Single-Residue Changes in a Small Protein Binder for Gluconokinase

The target is gluconokinase from Gammaproteobacteria, and the sequence used may be a single domain of it.

Target sequence: MSDTKKIHHVFILMGVSGSGKSAVARGIAQKTGAAFLDGDFLHPRANINKMSDGHALNDSDRLPWLKALSDAIFAMQRTNSVSLIVCSALKKKYRDILRNGNQHSVIFLS
Starting binder, 63 residues: SNKEAREAYVDKLVDELGVKDKKKRKRIRRKLMEKLKDYNFGPGLDEASLSLDTIEVIISELR

A model of the two together, with the target as the first chain:
Amino acid sequence: MSDTKKIHHVFILMGVSGSGKSAVARGIAQKTGAAFLDGDFLHPRANINKMSDGHALNDSDRLPWLKALSDAIFAMQRTNSVSLIVCSALKKKYRDILRNGNQHSVIFLS
Amino acid sequence: SNKEAREAYVDKLVDELGVKDKKKRKRIRRKLMEKLKDYNFGPGLDEASLSLDTIEVIISELR
């Protein structure tokens, strides 16, 4: 078994989702062959409904979303050499959650 | 100083990219230093704000 594997990268582009920049990021993914995902799409229905009603999410609301995003990072790095995920801004404690279990694959960019 | 913060951020990012070829590492480092030349690092930054053009450069070097 060969263990000379390349590191597969997942770039998290923070503060991009829901803006004109998300279309540019998708275009970069298409041009470069990187996989693309809008990470805010991974919110559970309860969060989507709460935001639709004009309410801010708290940390407890975000935990299931962060878990789903962490699983997506893990899955994408296993199947793609480079991936781009766009999402809303992430404070440091959320970024630390996402790094746990994905240490050498995930890179946060804003 | 702002230059020192830029160097620290770039060196951290290049290390995270895991590129082993020394010539490629130097090239990526040089391009990132230039792209961040006018960036103003604030206190406590884990990340820099990178333009999408800079991100495309990084991805192109990794292919």

Every structure, contact and gain or loss in binding described here was computed, and none was measured in a laboratory.

1. The first change was E56M, in helix 3 of the binder. In this mutant, the binder's hold on the target is predicted to be weaker. In the starting design, Glu56 lay against Ile28 and Lys31 of the target and formed a salt bridge with Lys31. The model could not place the mutant reliably, so methionine's own contacts cannot be read. A likely reason is charge: methionine has none, so it cannot pair with the positive Lys31. The starting design remained the working design.

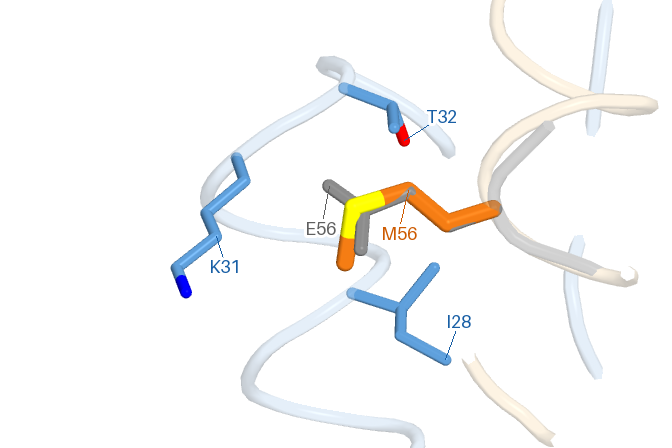
E56M, with the old side chain in gray, the new one in orange and the target's Ile28, Lys31 and Thr32 in blue. In every panel, a dashed line is a polar contact in that particular model; the text goes by what most predictions agree on, which may be fewer bonds.

2. Next came L50N, near the start of helix 3. Carrying this change, the binder is predicted to bind about as well as the working design. Leu50 had rested on the target's Leu109. Asn50 lost that greasy contact, but its backbone formed a hydrogen bond with the backbone of Ser110. Nearby, Leu52 gained contact with Ala25, while Glu56, Ile59 and Arg63 each lost a packing contact. The gains and losses may roughly offset each other. L50N was not carried forward.

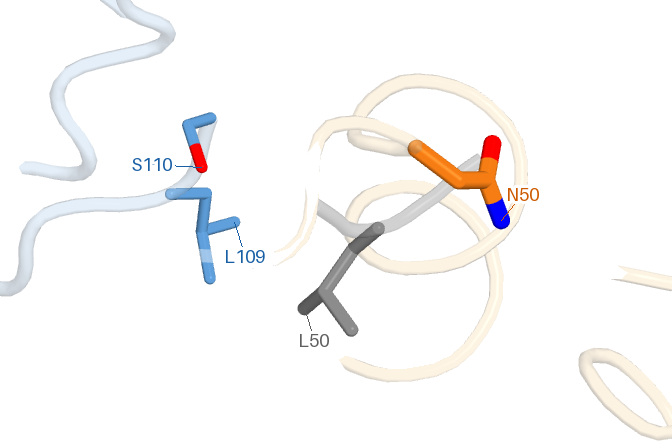
L50N beside the target's Leu109 and Ser110.

3. The third mutant carried I55R, in the middle of helix 3. With it, the binder appears, by prediction, to bind the target less tightly. Ile55 had sat against Leu13 and Leu109, two greasy target residues. The model gave no trustworthy placement for the arginine mutant, so its new contacts are unknown. Arginine is long and positively charged, and it probably pays a price for being buried beside two leucines. The working design stayed as it was.

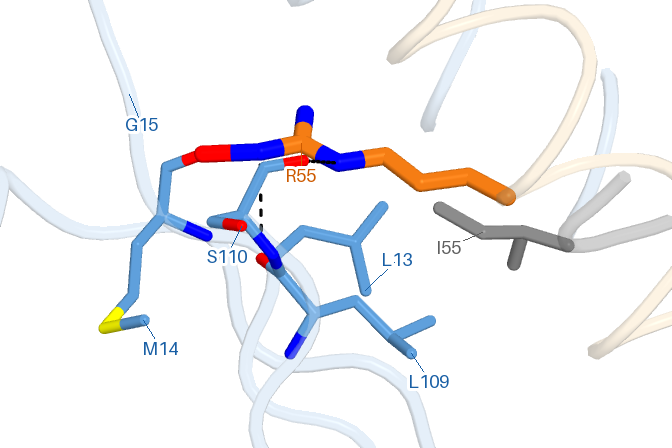
I55R near the target's Leu13, Met14, Gly15, Leu109 and Ser110.

4. Consider E16Y, close to the end of helix 1, which is predicted to leave binding about where it was. Glu16 had only grazed the target's Ile107, whereas Tyr16 lay firmly against it. Elsewhere, Asp46 gained a salt bridge with Arg99, and the backbone of Ala48 gained a hydrogen bond with the backbone of Ser110. These look like improvements, yet the prediction did not reward them, and the contacts do not say why. The change was set aside.

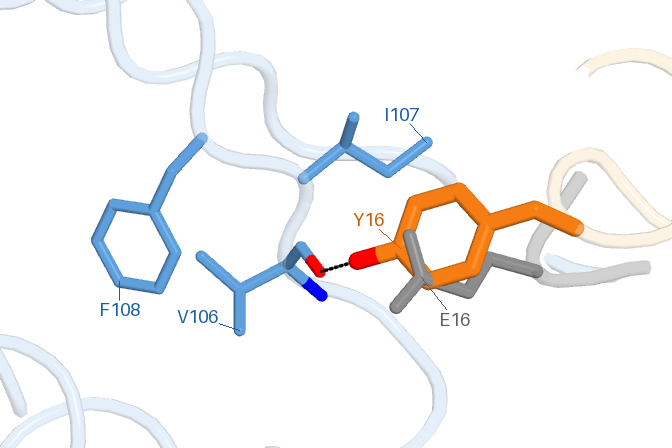
E16Y against the target's Val106, Ile107 and Phe108.

5. Position 55 came up again, this time as I55A. In this mutant, the binder's hold on the target is predicted to be far stronger. Ala55 kept the contact with Leu13 but gave up the one with Leu109. Around it, Ser49 gained a hydrogen bond to Lys21, and Ser51 came to rest on Leu109 and Ser110. Glu56 lost its packing on Lys31, and Arg63 lost its packing on Thr32. Perhaps the smaller side chain let its neighbors settle closer to the target. I55A was carried forward, so the working design now had alanine at 55.

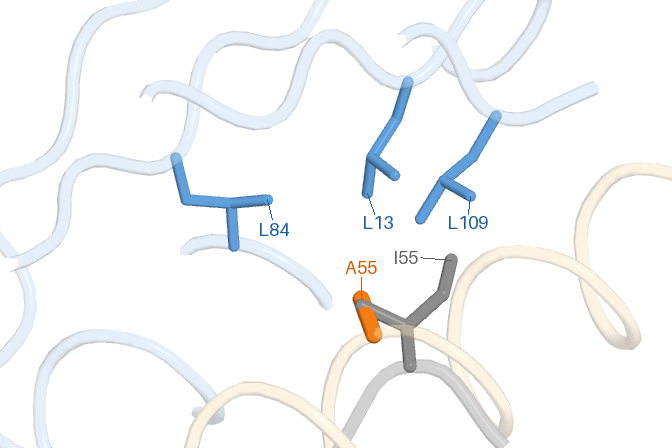
I55A near the target's Leu13, Leu84 and Leu109.

6. The next change was A48E, at the start of helix 3. Carrying it, the binder is predicted to bind about as well as the working design. Ala48 had made only light contact with Gly15, Val16, Ser19 and Lys21 of the target. Glu48 touched Gly15, Ser19 and Lys21 just as lightly. Although glutamate is negative and Lys21 positive, no salt bridge appeared between them, which may be why the new charge brought no benefit. The working design kept its alanine.

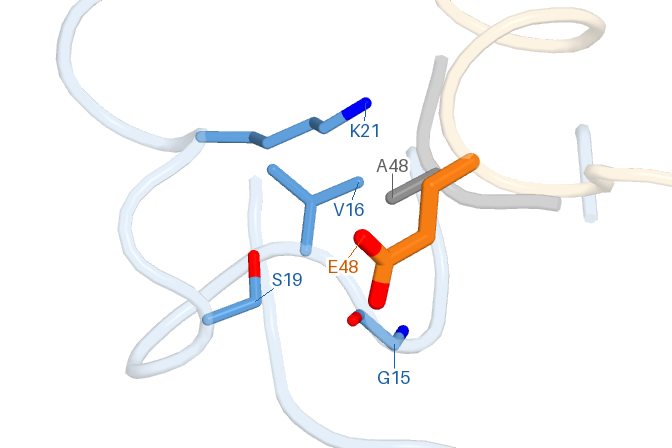
A48E near the target's Gly15, Val16, Ser19 and Lys21.

7. R63N altered the binder's last residue, just past the end of helix 3. With this change, the binder appears, by prediction, to bind the target more tightly. The side chain of Arg63 had made hydrogen bonds to the backbone of Thr32 and to Ser81, and had rested on Gly33 and Val82. Asn63 gave up Ser81, but its side chain bonded to the backbone of both Thr32 and Gly33 and still touched Val82. A short polar side chain may simply suit this spot better than a long charged one. R63N joined I55A in the working design.

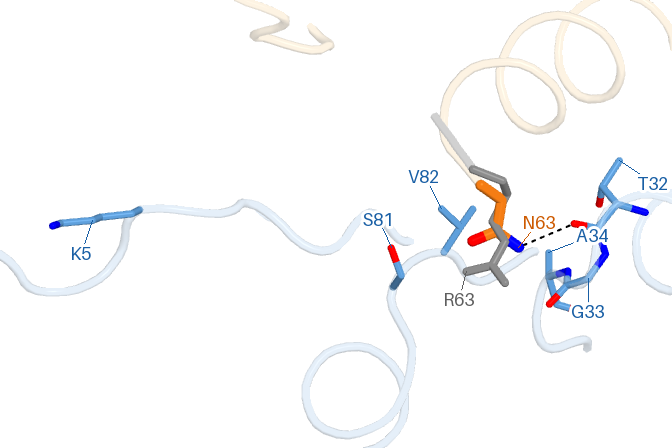
R63N near the target's Lys5, Thr32, Gly33, Ala34, Ser81 and Val82.

8. Consider T54D, in helix 3, which is predicted to worsen binding by a large margin. Thr54 had lain against the target's Leu109, but Asp54 held no lasting contact, and the whole binder shifted its position. Glu47 gained salt bridges with Arg95 and Arg99, and the backbone of Ala48 bonded to that of Ser110. Against this, Leu13 of the binder lost Leu109, Leu17 lost Phe11, and Glu47 lost its packing on Ser110. A negative charge is probably unwelcome beside a greasy leucine. The working design did not change.

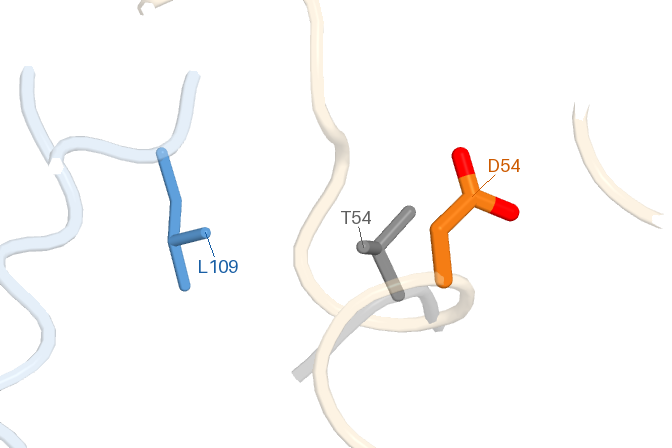
T54D beside the target's Leu109.

9. I58M swapped one greasy side chain for another, further along helix 3. In this mutant, the binder's hold on the target is predicted to be stronger. Ile58 had rested on Phe11 alone, while Met58 reached both Phe11 and Leu109. The backbone of Glu16, over in helix 1, also gained a hydrogen bond to His104. Methionine is longer and more flexible than isoleucine, which may be how it covers both residues. I58M was carried forward, alongside I55A and R63N.

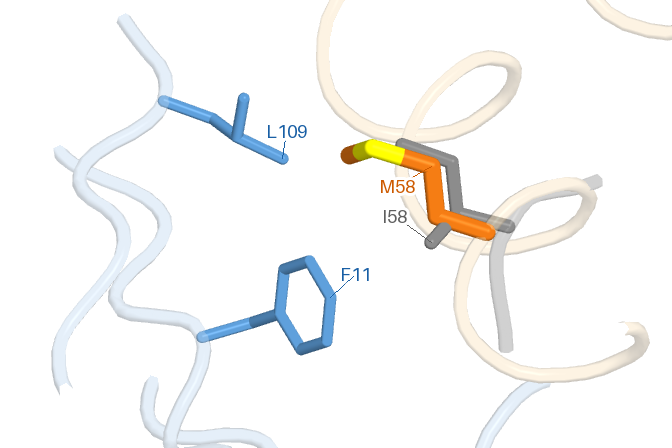
I58M against the target's Phe11 and Leu109.

10. The next mutant was L17Q, at the end of helix 1. Carrying it, the binder is predicted to bind far worse than the working design. Leu17 had rested on Phe11 and Ile107, and its backbone had made a hydrogen bond to His9. Gln17 only skimmed all three. Glu16 also lost its backbone bond to His104, and Met58 lost Leu109, while Ile59 gained Ala34. Glutamine is polar, so it is probably a poor partner for a phenylalanine and an isoleucine. The working design kept Leu17.

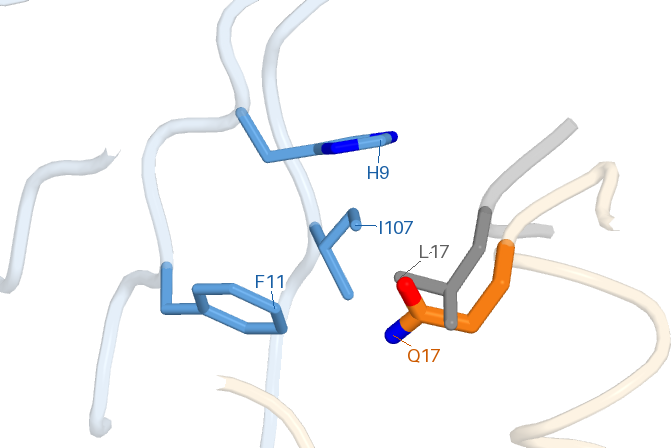
L17Q near the target's His9, Phe11 and Ile107.

11. E56I returned to position 56. With this change, the binder appears, by prediction, to bind the target less tightly. In the working design, Glu56 touched Ile28 and held a salt bridge with Lys31. Ile56 kept the contact with Ile28 but lost the salt bridge, and the backbone bond from Glu16 to His104 went too. As with E56M, an uncharged side chain cannot pair with Lys31, which probably accounts for at least part of the loss. Glu56 stayed.

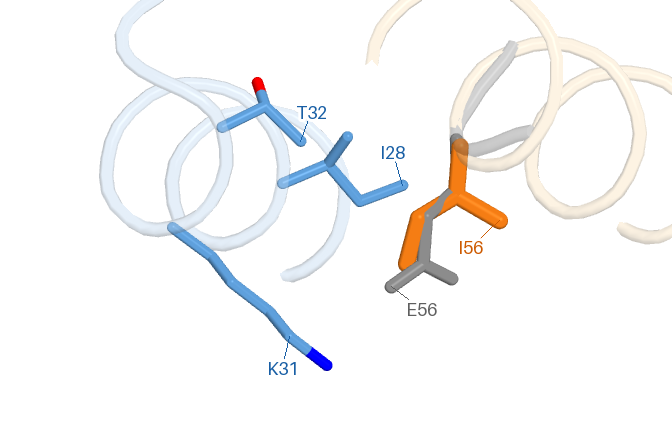
E56I near the target's Ile28, Lys31 and Thr32.

12. Consider G18Y, in the loop after helix 1, which is predicted to worsen binding. Gly18 had just brushed Ile7 and His104 of the target, whereas Tyr18 lay squarely on His104. Ser51 gained contact with Ser110, and Asn63 gained a hydrogen bond to Ser81. However, Glu16 lost its backbone bond to His104, and Met58 lost Leu109. The bulky ring may have disturbed those neighboring contacts more than its own contact was worth. The change was dropped.

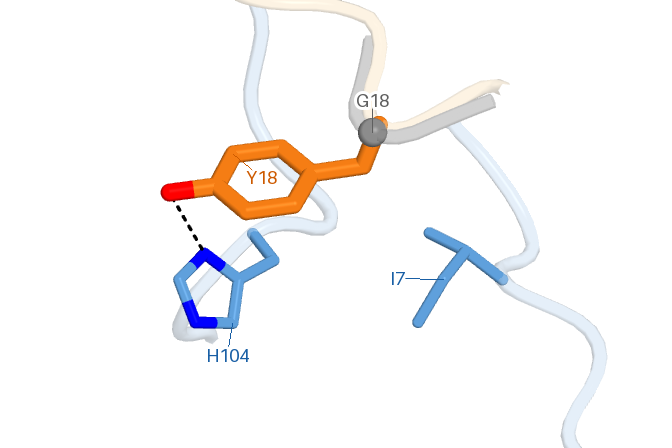
G18Y near the target's Ile7 and His104.

13. L17F put a larger greasy side chain at position 17. In this mutant, the binder's hold on the target is predicted to be far weaker. Phe17 still rested on Ile107, but it lost Phe11, and the backbone bond to His9 disappeared. Glu16 and Met58 lost their contacts with His104 and Leu109, despite small gains at Ser51, Leu52 and Asn63. Since phenylalanine is as greasy as leucine needs to be here, its bulky ring is the likelier problem. Leu17 was retained.

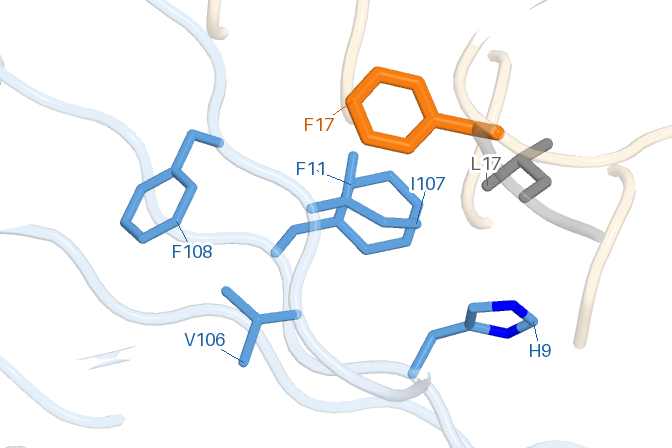
L17F near the target's His9, Phe11, Val106, Ile107 and Phe108.

14. L17K tried a positive charge at the same place. Carrying it, the binder is predicted to bind far worse than the working design. Lys17 lost the packing on Phe11 and Ile107 and the backbone bond to His9, leaving only faint contact with Lys6, Ile7 and His9. The binder also shifted: Glu16 found new partners in Ile7 and His9 but lost His104, Leu13 lost Leu109, and Ser49 lost Lys21. A charged side chain probably cannot replace leucine against greasy residues. The working design was unchanged.

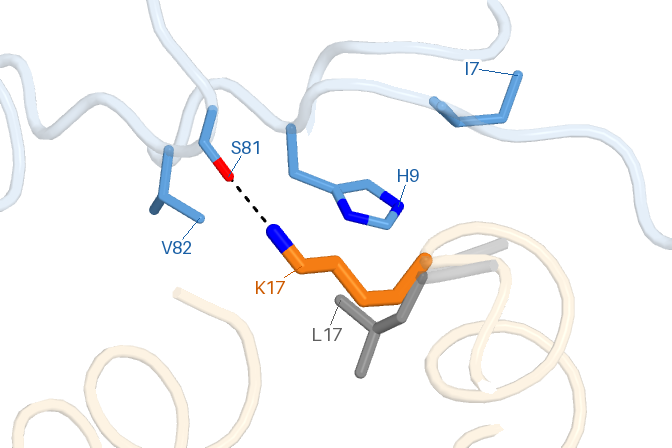
L17K, with the old binder laid onto the new pose, near the target's Ile7, His9, Ser81 and Val82.

15. K3E reversed a charge near the start of helix 1. With this change, the binder appears, by prediction, to bind the target about as tightly as before. Neither Lys3 nor Glu3 held any lasting contact with the target, and no other contact changed. A residue this far from the interface has little to gain or lose there, even when its charge flips. The working design kept Lys3.

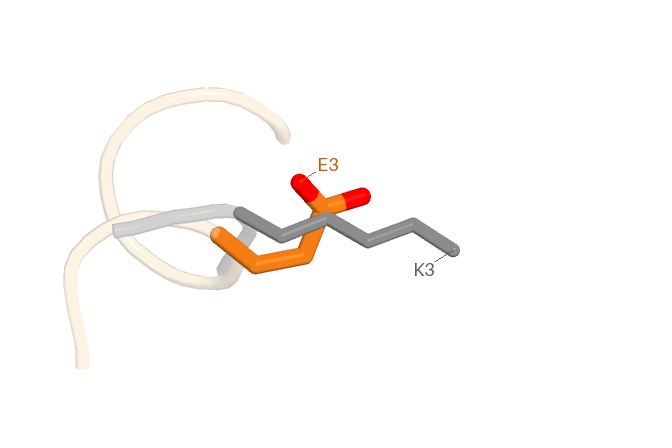
K3E, at a position with no target residue close enough to be drawn.

16. Consider L52N, in helix 3, which is predicted to leave binding about where it was. Leu52 had touched Leu13, Lys21, Val24, Ala25 and Ile28 of the target, while Asn52 kept only Val24 and Ile28. Ser49 also lost its hydrogen bond to Lys21, and Thr54 lost Leu109. So many lost contacts would suggest a weaker binder, and the contacts do not explain why the prediction held steady. The change was not adopted.

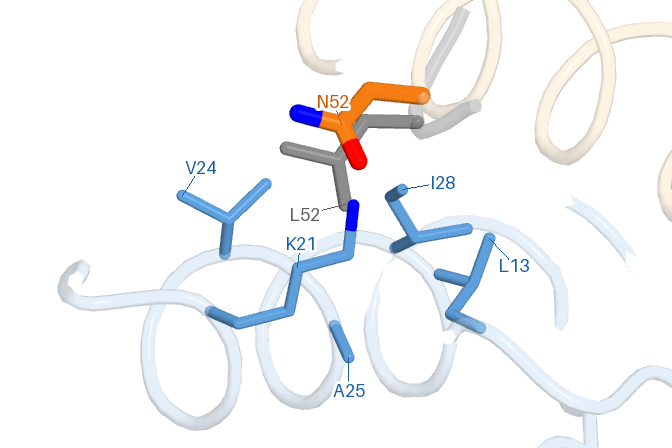
L52N near the target's Leu13, Lys21, Val24, Ala25 and Ile28.

The best design overall was therefore the one carrying I55A, R63N and I58M, predicted to bind far better than the starting design.

Final binder: SNKEAREAYVDKLVDELGVKDKKKRKRIRRKLMEKLKDYNFGPGLDEASLSLDTAEVMISELN

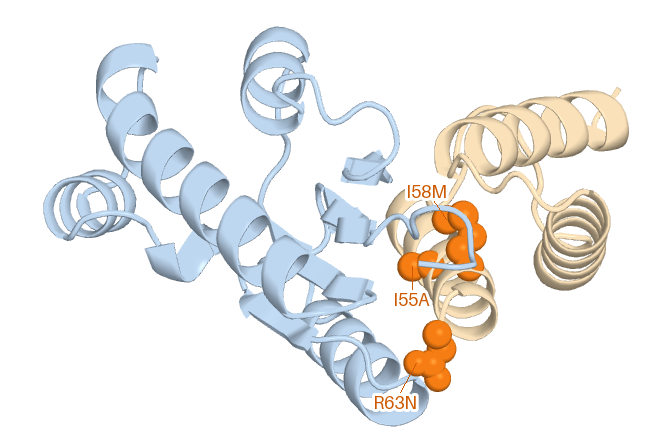
The whole final complex, with the target in pale blue, the binder in pale orange, and the side chains that differ from the start as orange spheres.

What does this target want from a binder? The predictions favor a greasy face on helices 1 and 3, set against Phe11, Leu13, Ile107 and Leu109 of the target. Leu17 is the clearest anchor: polar, aromatic and charged replacements were all predicted to be far worse. At position 58, a long, flexible methionine was favored over isoleucine. Position 55 favored a small alanine, while arginine there was predicted to do harm.

Charge helps where it has a partner. Glu56 faces Lys31, and both uncharged replacements were predicted to weaken binding. At position 63, a short polar asparagine that reaches the target's backbone was favored over arginine. The predictions advise against a negative charge at position 54, beside Leu109, and against a bulky tyrosine at position 18.

Other positions seem more forgiving. The single changes tried at 3, 16, 48, 50 and 52 made little predicted difference, although those at 16, 48 and 50 were tested before the working design was complete. Position 52 also carries a caution: counting contacts alone would have missed its result.